Nanobody design against ribosomal protein uS9

The target is uS9, a protein of the small ribosomal subunit. The site lies across strands, loops and a neighbouring helix, and combines a hydrophobic patch with polar and charged surroundings.

Target sequence: MAQIIPTSQKGTKDKKRIEFLATGKRKNSIARVRLSSGDGTMVINERPLSTYFGRATLQMLVRQPFEETGTAGKFNVNVNVCGGGLSGQAGAVRHGISRALLKMNLDLRKPLKTAGFLTRDAREKERRKVGCRKARRRPQYSKR

Starting nanobody (VHH), numbered sequentially rather than by an antibody scheme: EVQLVESGGGLVQAGGSLRLSCVASGITVSEEVMAWYRQPPGNERDWVATIFEEVPLYADSVKGRFTVSRDNAKNTLYLQMNSLEPEDTATYYCWDRQNEIWGQGTLVTVSS

Co-folded model of the target and the binder:
């Protein structure tokens, strides 16, 4: 009786997921981004983009890197973001998405740089990050 | 061992079309981020197109003229090049992002 439901077919063995990981920063906000192929699903702190960022302007901010690279609707992102307010968090997410896209294809640098999405507040390079605990973010590059 | 072998290059007149193939072994093409690059004579290697799973990306200079695709059954990456121009003359290379492996290249010459 247990196996009455037909199993899902196709792609059951394709477990080699391609993910590109990057960290984005804006003011006191830090975003850890996981980029993968998909239908454009965006999840922020385990919630849909439109639920987490209620203002349409912030949602557009998060989508901008995909629009500038012509990849809208083609990638899924899963983001853990903390620190700062929602506006700063949206900026950190945009920055992190842009860096993840760059890791996927280094030649997207030109449109992302021209749009200003690879730039963040440079003052954080020499200080420890605030908001998130250091154990949850990438190693600090205040110096080599 | 990962190996990429390009083919399909040749001499073609401006305005013509050509399809390049990159046969892969040691990887499954659908599980990699695959790309085409080209190196014009005497110049640096330039990005042409990337395919990430089902998502194609193109350099501005080739948008609308070139199409990257793959055939998973043949484990082969393709580059369809239409409306070729003399500046498209280059050696074309297949590239695997994750393994950072290049093929040997295939020469495309576009005469005016």
């Amino acid at each position: 009786m247990a196996q009455i439901i037909p199993t899902s077919q196709k792609g059951t063995k394709d477990k080699k997921r391609i993910e590109f990981l990057a960290t984005g920063k804006r003011k006191n906000s830090i975003a850890r981004v996981r980029l993968s192929s998909g239908d454009g699903t965006m999840v922020i702190n385990e919630r849909p983009l439109s639920t987490y960022f209620g203002r349409a302007t912030l949602q557009m901010l998060v989508r901008q890197p995909f629009e500038e690279t012509g990849t809208a609707g083609k990638f899924n992102v899963n983001v853990n973001v903390c620190g700062g307010g929602l506006s700063g968090q949206a900026g950190a997410v945009r920055h992190g998405i842009s860096r993840a896209l760059l890791k996927m294809n280094l030649d997207l640098r030109k449109p992302l740089k021209t749009a200003g999405f690879l730039t963040r507040d440079a003052r954080e390079k020499e200080r420890r990050k605030v908001g998130c605990r250091k154990a949850r973010r990438r190693p600090q590059y205040s110096k080599r | 061992e990962v190996q990429l072998v390009e083919s399909g290059g040749g001499l073609v007149q401006a305005g013509g079309s050509l399809r390049l193939s990159c046969v892969a072994s040691g990887i499954t093409v659908s599980e990699e981020v695959m790309a085409w690059y080209r190196q014009p004579p005497g110049n640096e290697r330039d990005w042409v197109a990337t395919i990430f799973e089902e998502v194609p990306l193109y350099a501005d200079s080739v948008k609308g003229r070139f199409t990257v695709s793959r055939d998973n059954a043949k484990n082969t990456l393709y580059l369809q090049m239409n409306s070729l121009e003399p500046e498209d003359t280059a050696t074309y290379y297949c590239w695997d992002r994750q393994n950072e492996i290049w093929g040997q290249g295939t020469l495309v010459t576009v005469s005016s």

All structures and binding outcomes here are computed, not measured. Initially, the nanobody's CDR2 rests Phe52 against target Ile18, Phe20, Ser37, Phe75 and Met104, while its framework residues Tyr37 and Trp47 meet target Asp107. Each design modifies the baseline, the best nanobody so far, and only improvements carry forward.

Glu32→Asp + Arg97→Lys is predicted to weaken binding. In the baseline, Glu32 in CDR1 forms a salt bridge with target Lys16, and Arg97 in CDR3 hydrogen-bonds to the backbone of target Lys103. Both substitutions keep the charge and shorten the reach, but the variant cannot be placed reliably, so the cause is unclear.

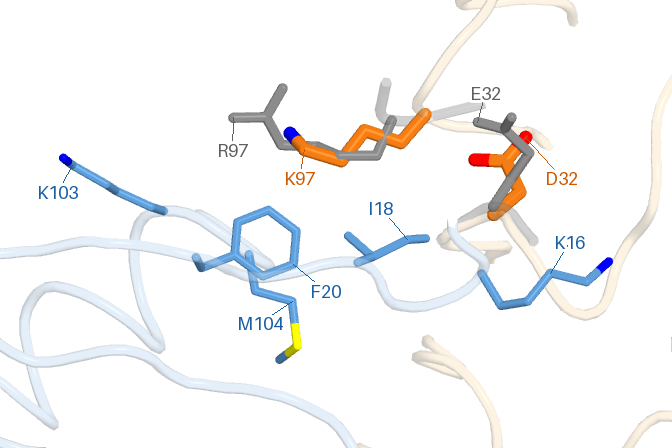
Arg97→Lys and Glu32→Asp near target Lys103 and Lys16, with old side chains gray, new ones orange and target residues blue. Here and below, any dashes link polar atoms that lie close in one sampled model; a bond that most other predictions lack is treated as absent in the text.

For Val33→Ile + Leu57→Tyr, the predicted result is a loss of binding relative to the baseline. Val33 in CDR1 lies against target Phe20, and Leu57 in CDR2 against target Thr71 and Leu108. The larger replacements may crowd these contacts, though there is no dependable pose to confirm it.

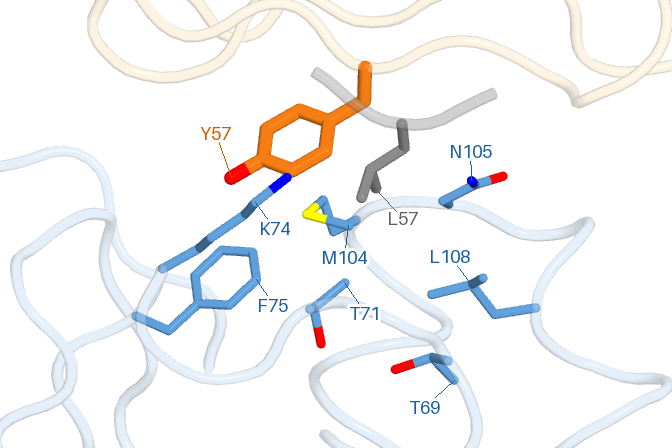
Leu57→Tyr near target Thr71, Lys74 and Leu108.

Should Glu31→Leu + Glu32→Asp + Gln98→Phe be adopted, the target is expected to be held more tightly. In CDR3, Gln98 only grazes target Ile18, whereas Phe98 contacts target Ala2, Ile4, Ile18 and Phe20. In CDR1, Leu31 keeps the contact with target Lys16, while Asp32 gives up the salt bridge and just brushes target Ile18. The added hydrophobic burial plausibly outweighs that loss, although no substitution is tested alone. This design becomes the baseline.

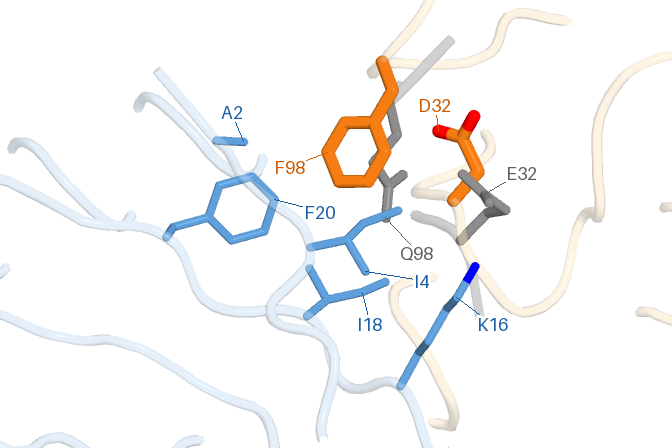
Gln98→Phe and Glu32→Asp with target Ile4, Lys16, Ile18 and Phe20.

Introduced into the binder, Leu31→Asp + Val55→Phe + Pro56→Phe lowers the predicted affinity. Position 31 trades target Lys16 for a faint touch on Ile18. In CDR2, position 55 leaves target Lys74 and Phe75 for Ser37, and Phe56 hardly reaches target Lys74. The nanobody shifts, gaining some contacts but losing the hydrogen bond from its Thr50 to target Asn105, which suggests that the loop accommodates the two rings poorly.

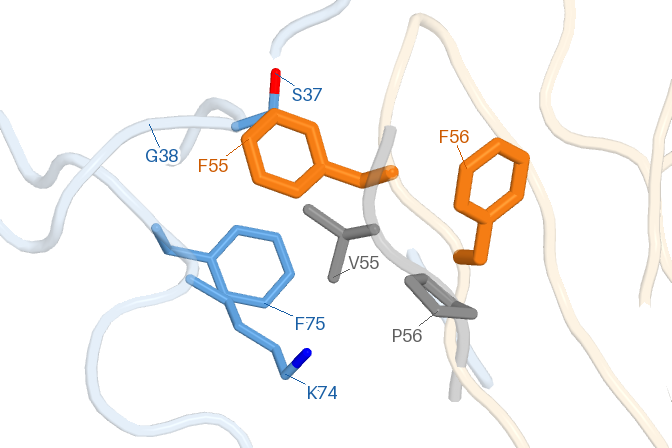
Val55→Phe and Pro56→Phe beside target Ser37, Lys74 and Phe75.

Leu31→Arg + Arg97→Trp + Phe98→Tyr greatly weakens modelled binding, and no trustworthy pose emerges. Arginine may be repelled by target Lys16, tryptophan may fail to keep the bond to target Lys103, and tyrosine brings a hydroxyl into hydrophobic surroundings. These possibilities cannot be separated.

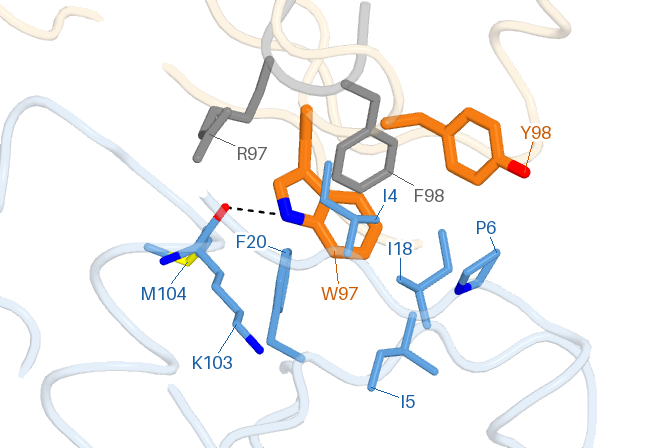
Arg97→Trp and Phe98→Tyr near target Ile4, Ile18, Phe20 and Lys103.

When Leu31→Asp + Arg97→Gln is examined for binding, the computed result is a large loss. Baseline Leu31 touches target Lys16, and Arg97 bonds to target Lys103 while leaning on Leu106. The new arrangement is uncertain, but a shorter, neutral glutamine may serve that backbone bond poorly. Asp31, now present in two losing designs, may also contribute.

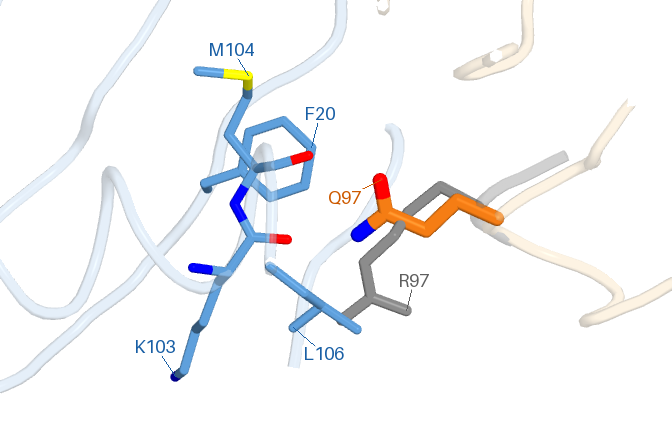
Arg97→Gln laid onto the baseline pose, near target Lys103 and Leu106.

With Leu31→Ile + Phe52→Trp, the target is predicted to be held far more weakly. The change beside target Lys16 is conservative, whereas tryptophan enlarges a ring already surrounded by target Ile18, Phe20, Ser36, Phe75 and Met104. Overfilling this patch is a reasonable inference, though the variant has no reliable placement.

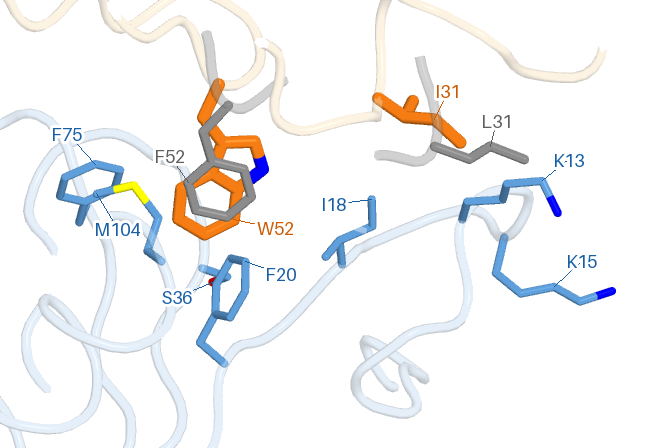
Phe52→Trp and Leu31→Ile with target Lys15, Ile18, Phe20, Phe75 and Met104.

Introduced alone, Pro56→Val gives an improved predicted affinity. Proline makes no lasting target contact, while Val56 forms a backbone hydrogen bond to target Lys74. Replacing proline frees a backbone NH and relaxes the loop's geometry, so the benefit probably comes through the main chain. Binder Thr50 loses its packing against target Asn105 but keeps its hydrogen bond. Val56 joins the baseline.

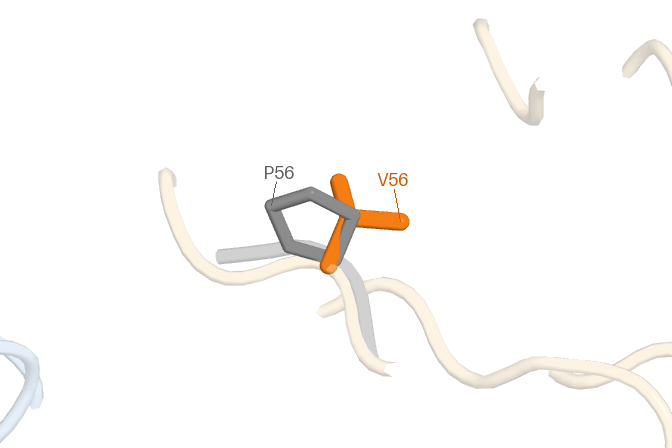
Pro56→Val, with no target residue close enough to be drawn.

Val33→Ile + Glu53→Asn is predicted to weaken binding sharply. Glu53 in CDR2 hydrogen-bonds to target Ser37 and the backbone of target Ile18, and the shorter, uncharged asparagine may not manage both. Ile33, again part of a losing design, could also crowd target Phe20. The pose is too uncertain to tell.

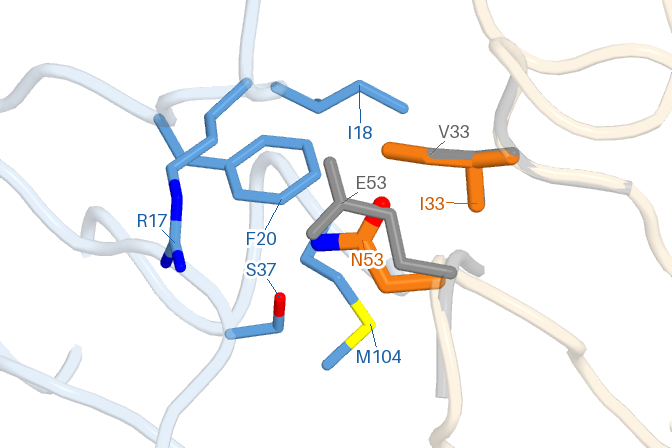
Glu53→Asn and Val33→Ile laid onto the baseline pose, near target Ile18, Phe20 and Ser37.

For Phe52→Gly, the computed result is a large loss of binding against the baseline. Glycine removes the ring that contacts target Ile18, Phe20, Phe75 and Met104, and no convincing complex remains. This single substitution points to Phe52 as a hydrophobic anchor.

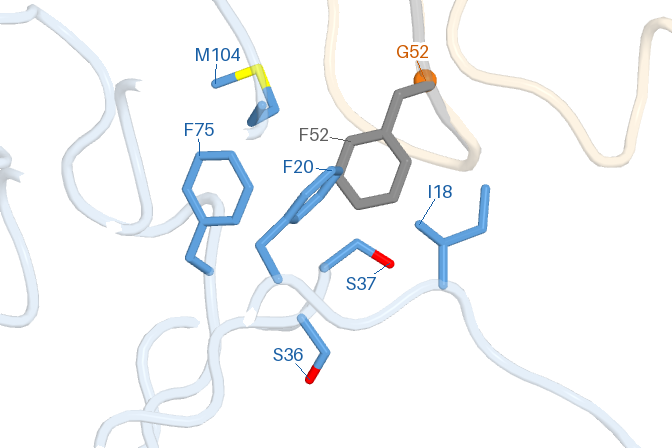
Phe52→Gly laid onto the baseline pose, among target Ile18, Phe20, Phe75 and Met104.

Should Phe52→Leu be adopted, the target is expected to be held more weakly. Leucine still meets target Ile18 and Phe75 but loses Phe20 and Met104. The penalty is smaller than with glycine, consistent with partial filling of the patch.

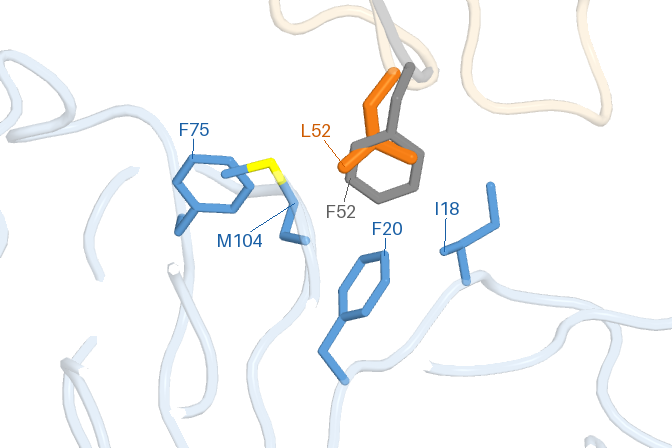
Phe52→Leu with the baseline binder laid onto the new pose, among target Ile18, Phe20, Phe75 and Met104.

Introduced together, Leu31→Lys + Arg97→Lys improves the modelled affinity. Position 31 only skims target Ile18, before and after. Lys97 keeps the bond to the backbone of target Lys103 and adds packing against Met104, while binder Glu53 gains contact with target Arg17. These additions may explain the gain, and both lysines enter the baseline. Lys97 and Asp32 lose when paired in the starting nanobody, so their effect appears to depend on context.

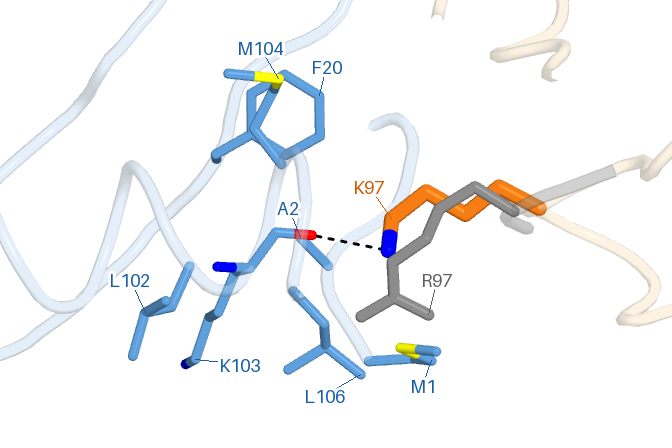
Arg97→Lys near target Lys103, Met104 and Leu106.

Thr50→Tyr + Glu53→Tyr + Trp95→Ser severely weakens predicted binding and leaves the pose unresolved. The tyrosines likely disrupt Thr50's hydrogen bond to target Asn105 and Glu53's network, which now includes a salt bridge to target Arg17. Trp95 in CDR3 has no persistent target contact but might support the nanobody's own structure.

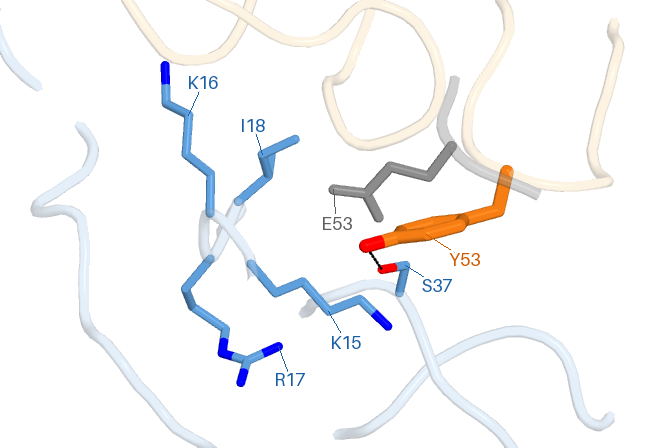
Glu53→Tyr beside target Arg17, Ile18 and Ser37.

For Glu100→Tyr, predicted binding is roughly at parity with the baseline. Glu100 in CDR3 makes no stable target contact, and tyrosine merely brushes target Gln3, suggesting a peripheral position. The baseline keeps Glu100.

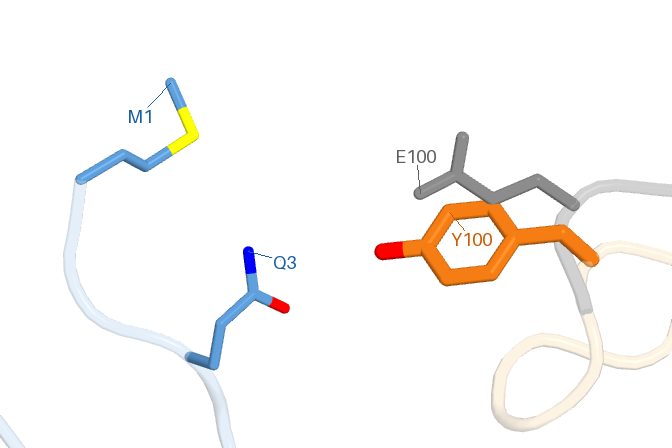
Glu100→Tyr near target Met1 and Gln3.

Should Thr50→Ser + Lys97→Leu be adopted, the target is expected to be held far more weakly. Serine retains a hydroxyl that could bond to target Asn105, but leucine's side chain cannot donate a hydrogen bond to target Lys103. That makes position 97 the likelier cause, although the substitutions are not separated and the pose is unreliable.

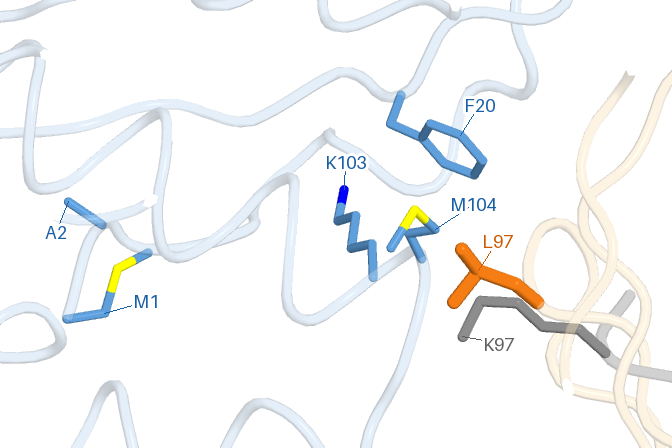
Lys97→Leu near target Phe20, Lys103 and Met104.

The best design carries Glu31→Lys + Glu32→Asp + Pro56→Val + Arg97→Lys + Gln98→Phe. It is predicted to bind far better than the starting nanobody, with moderate confidence in the modelled interface.

Final sequence: EVQLVESGGGLVQAGGSLRLSCVASGITVSKDVMAWYRQPPGNERDWVATIFEEVVLYADSVKGRFTVSRDNAKNTLYLQMNSLEPEDTATYYCWDKFNEIWGQGTLVTVSS

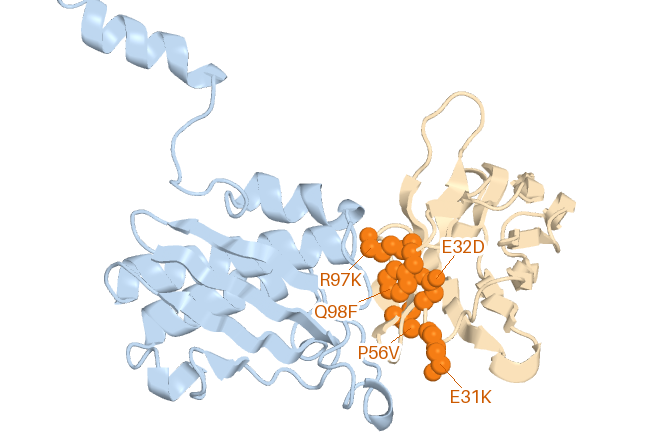
The final complex, with the target pale blue, the binder pale orange and side chains that differ from the start as orange spheres.

The predictions favor a hydrophobic centre with polar contacts around it. Binder position 52 prefers phenylalanine against target Ile18, Phe20, Phe75 and Met104, supported by Val33, Val55, Leu57 and Phe98, the last retaining only its contact with target Ile18. Binder Glu53 and Glu54 supply acidic partners for target Arg17 and hydrogen bonds to Ser37, while binder Tyr37, Trp47 and Thr50 cover target Asn105 and Asp107. Position 56 benefits from a backbone able to bond to target Lys74, and position 97 from a long, positive hydrogen-bond donor for target Lys103. Binder positions 31 and 100 contribute little direct contact.

The predictions most clearly disfavor shrinking binder Phe52. On the less direct evidence of combined substitutions, they also argue against adding bulk at binder positions 33, 50, 52, 55 and 57, replacing Glu53, or putting an uncharged residue at 97.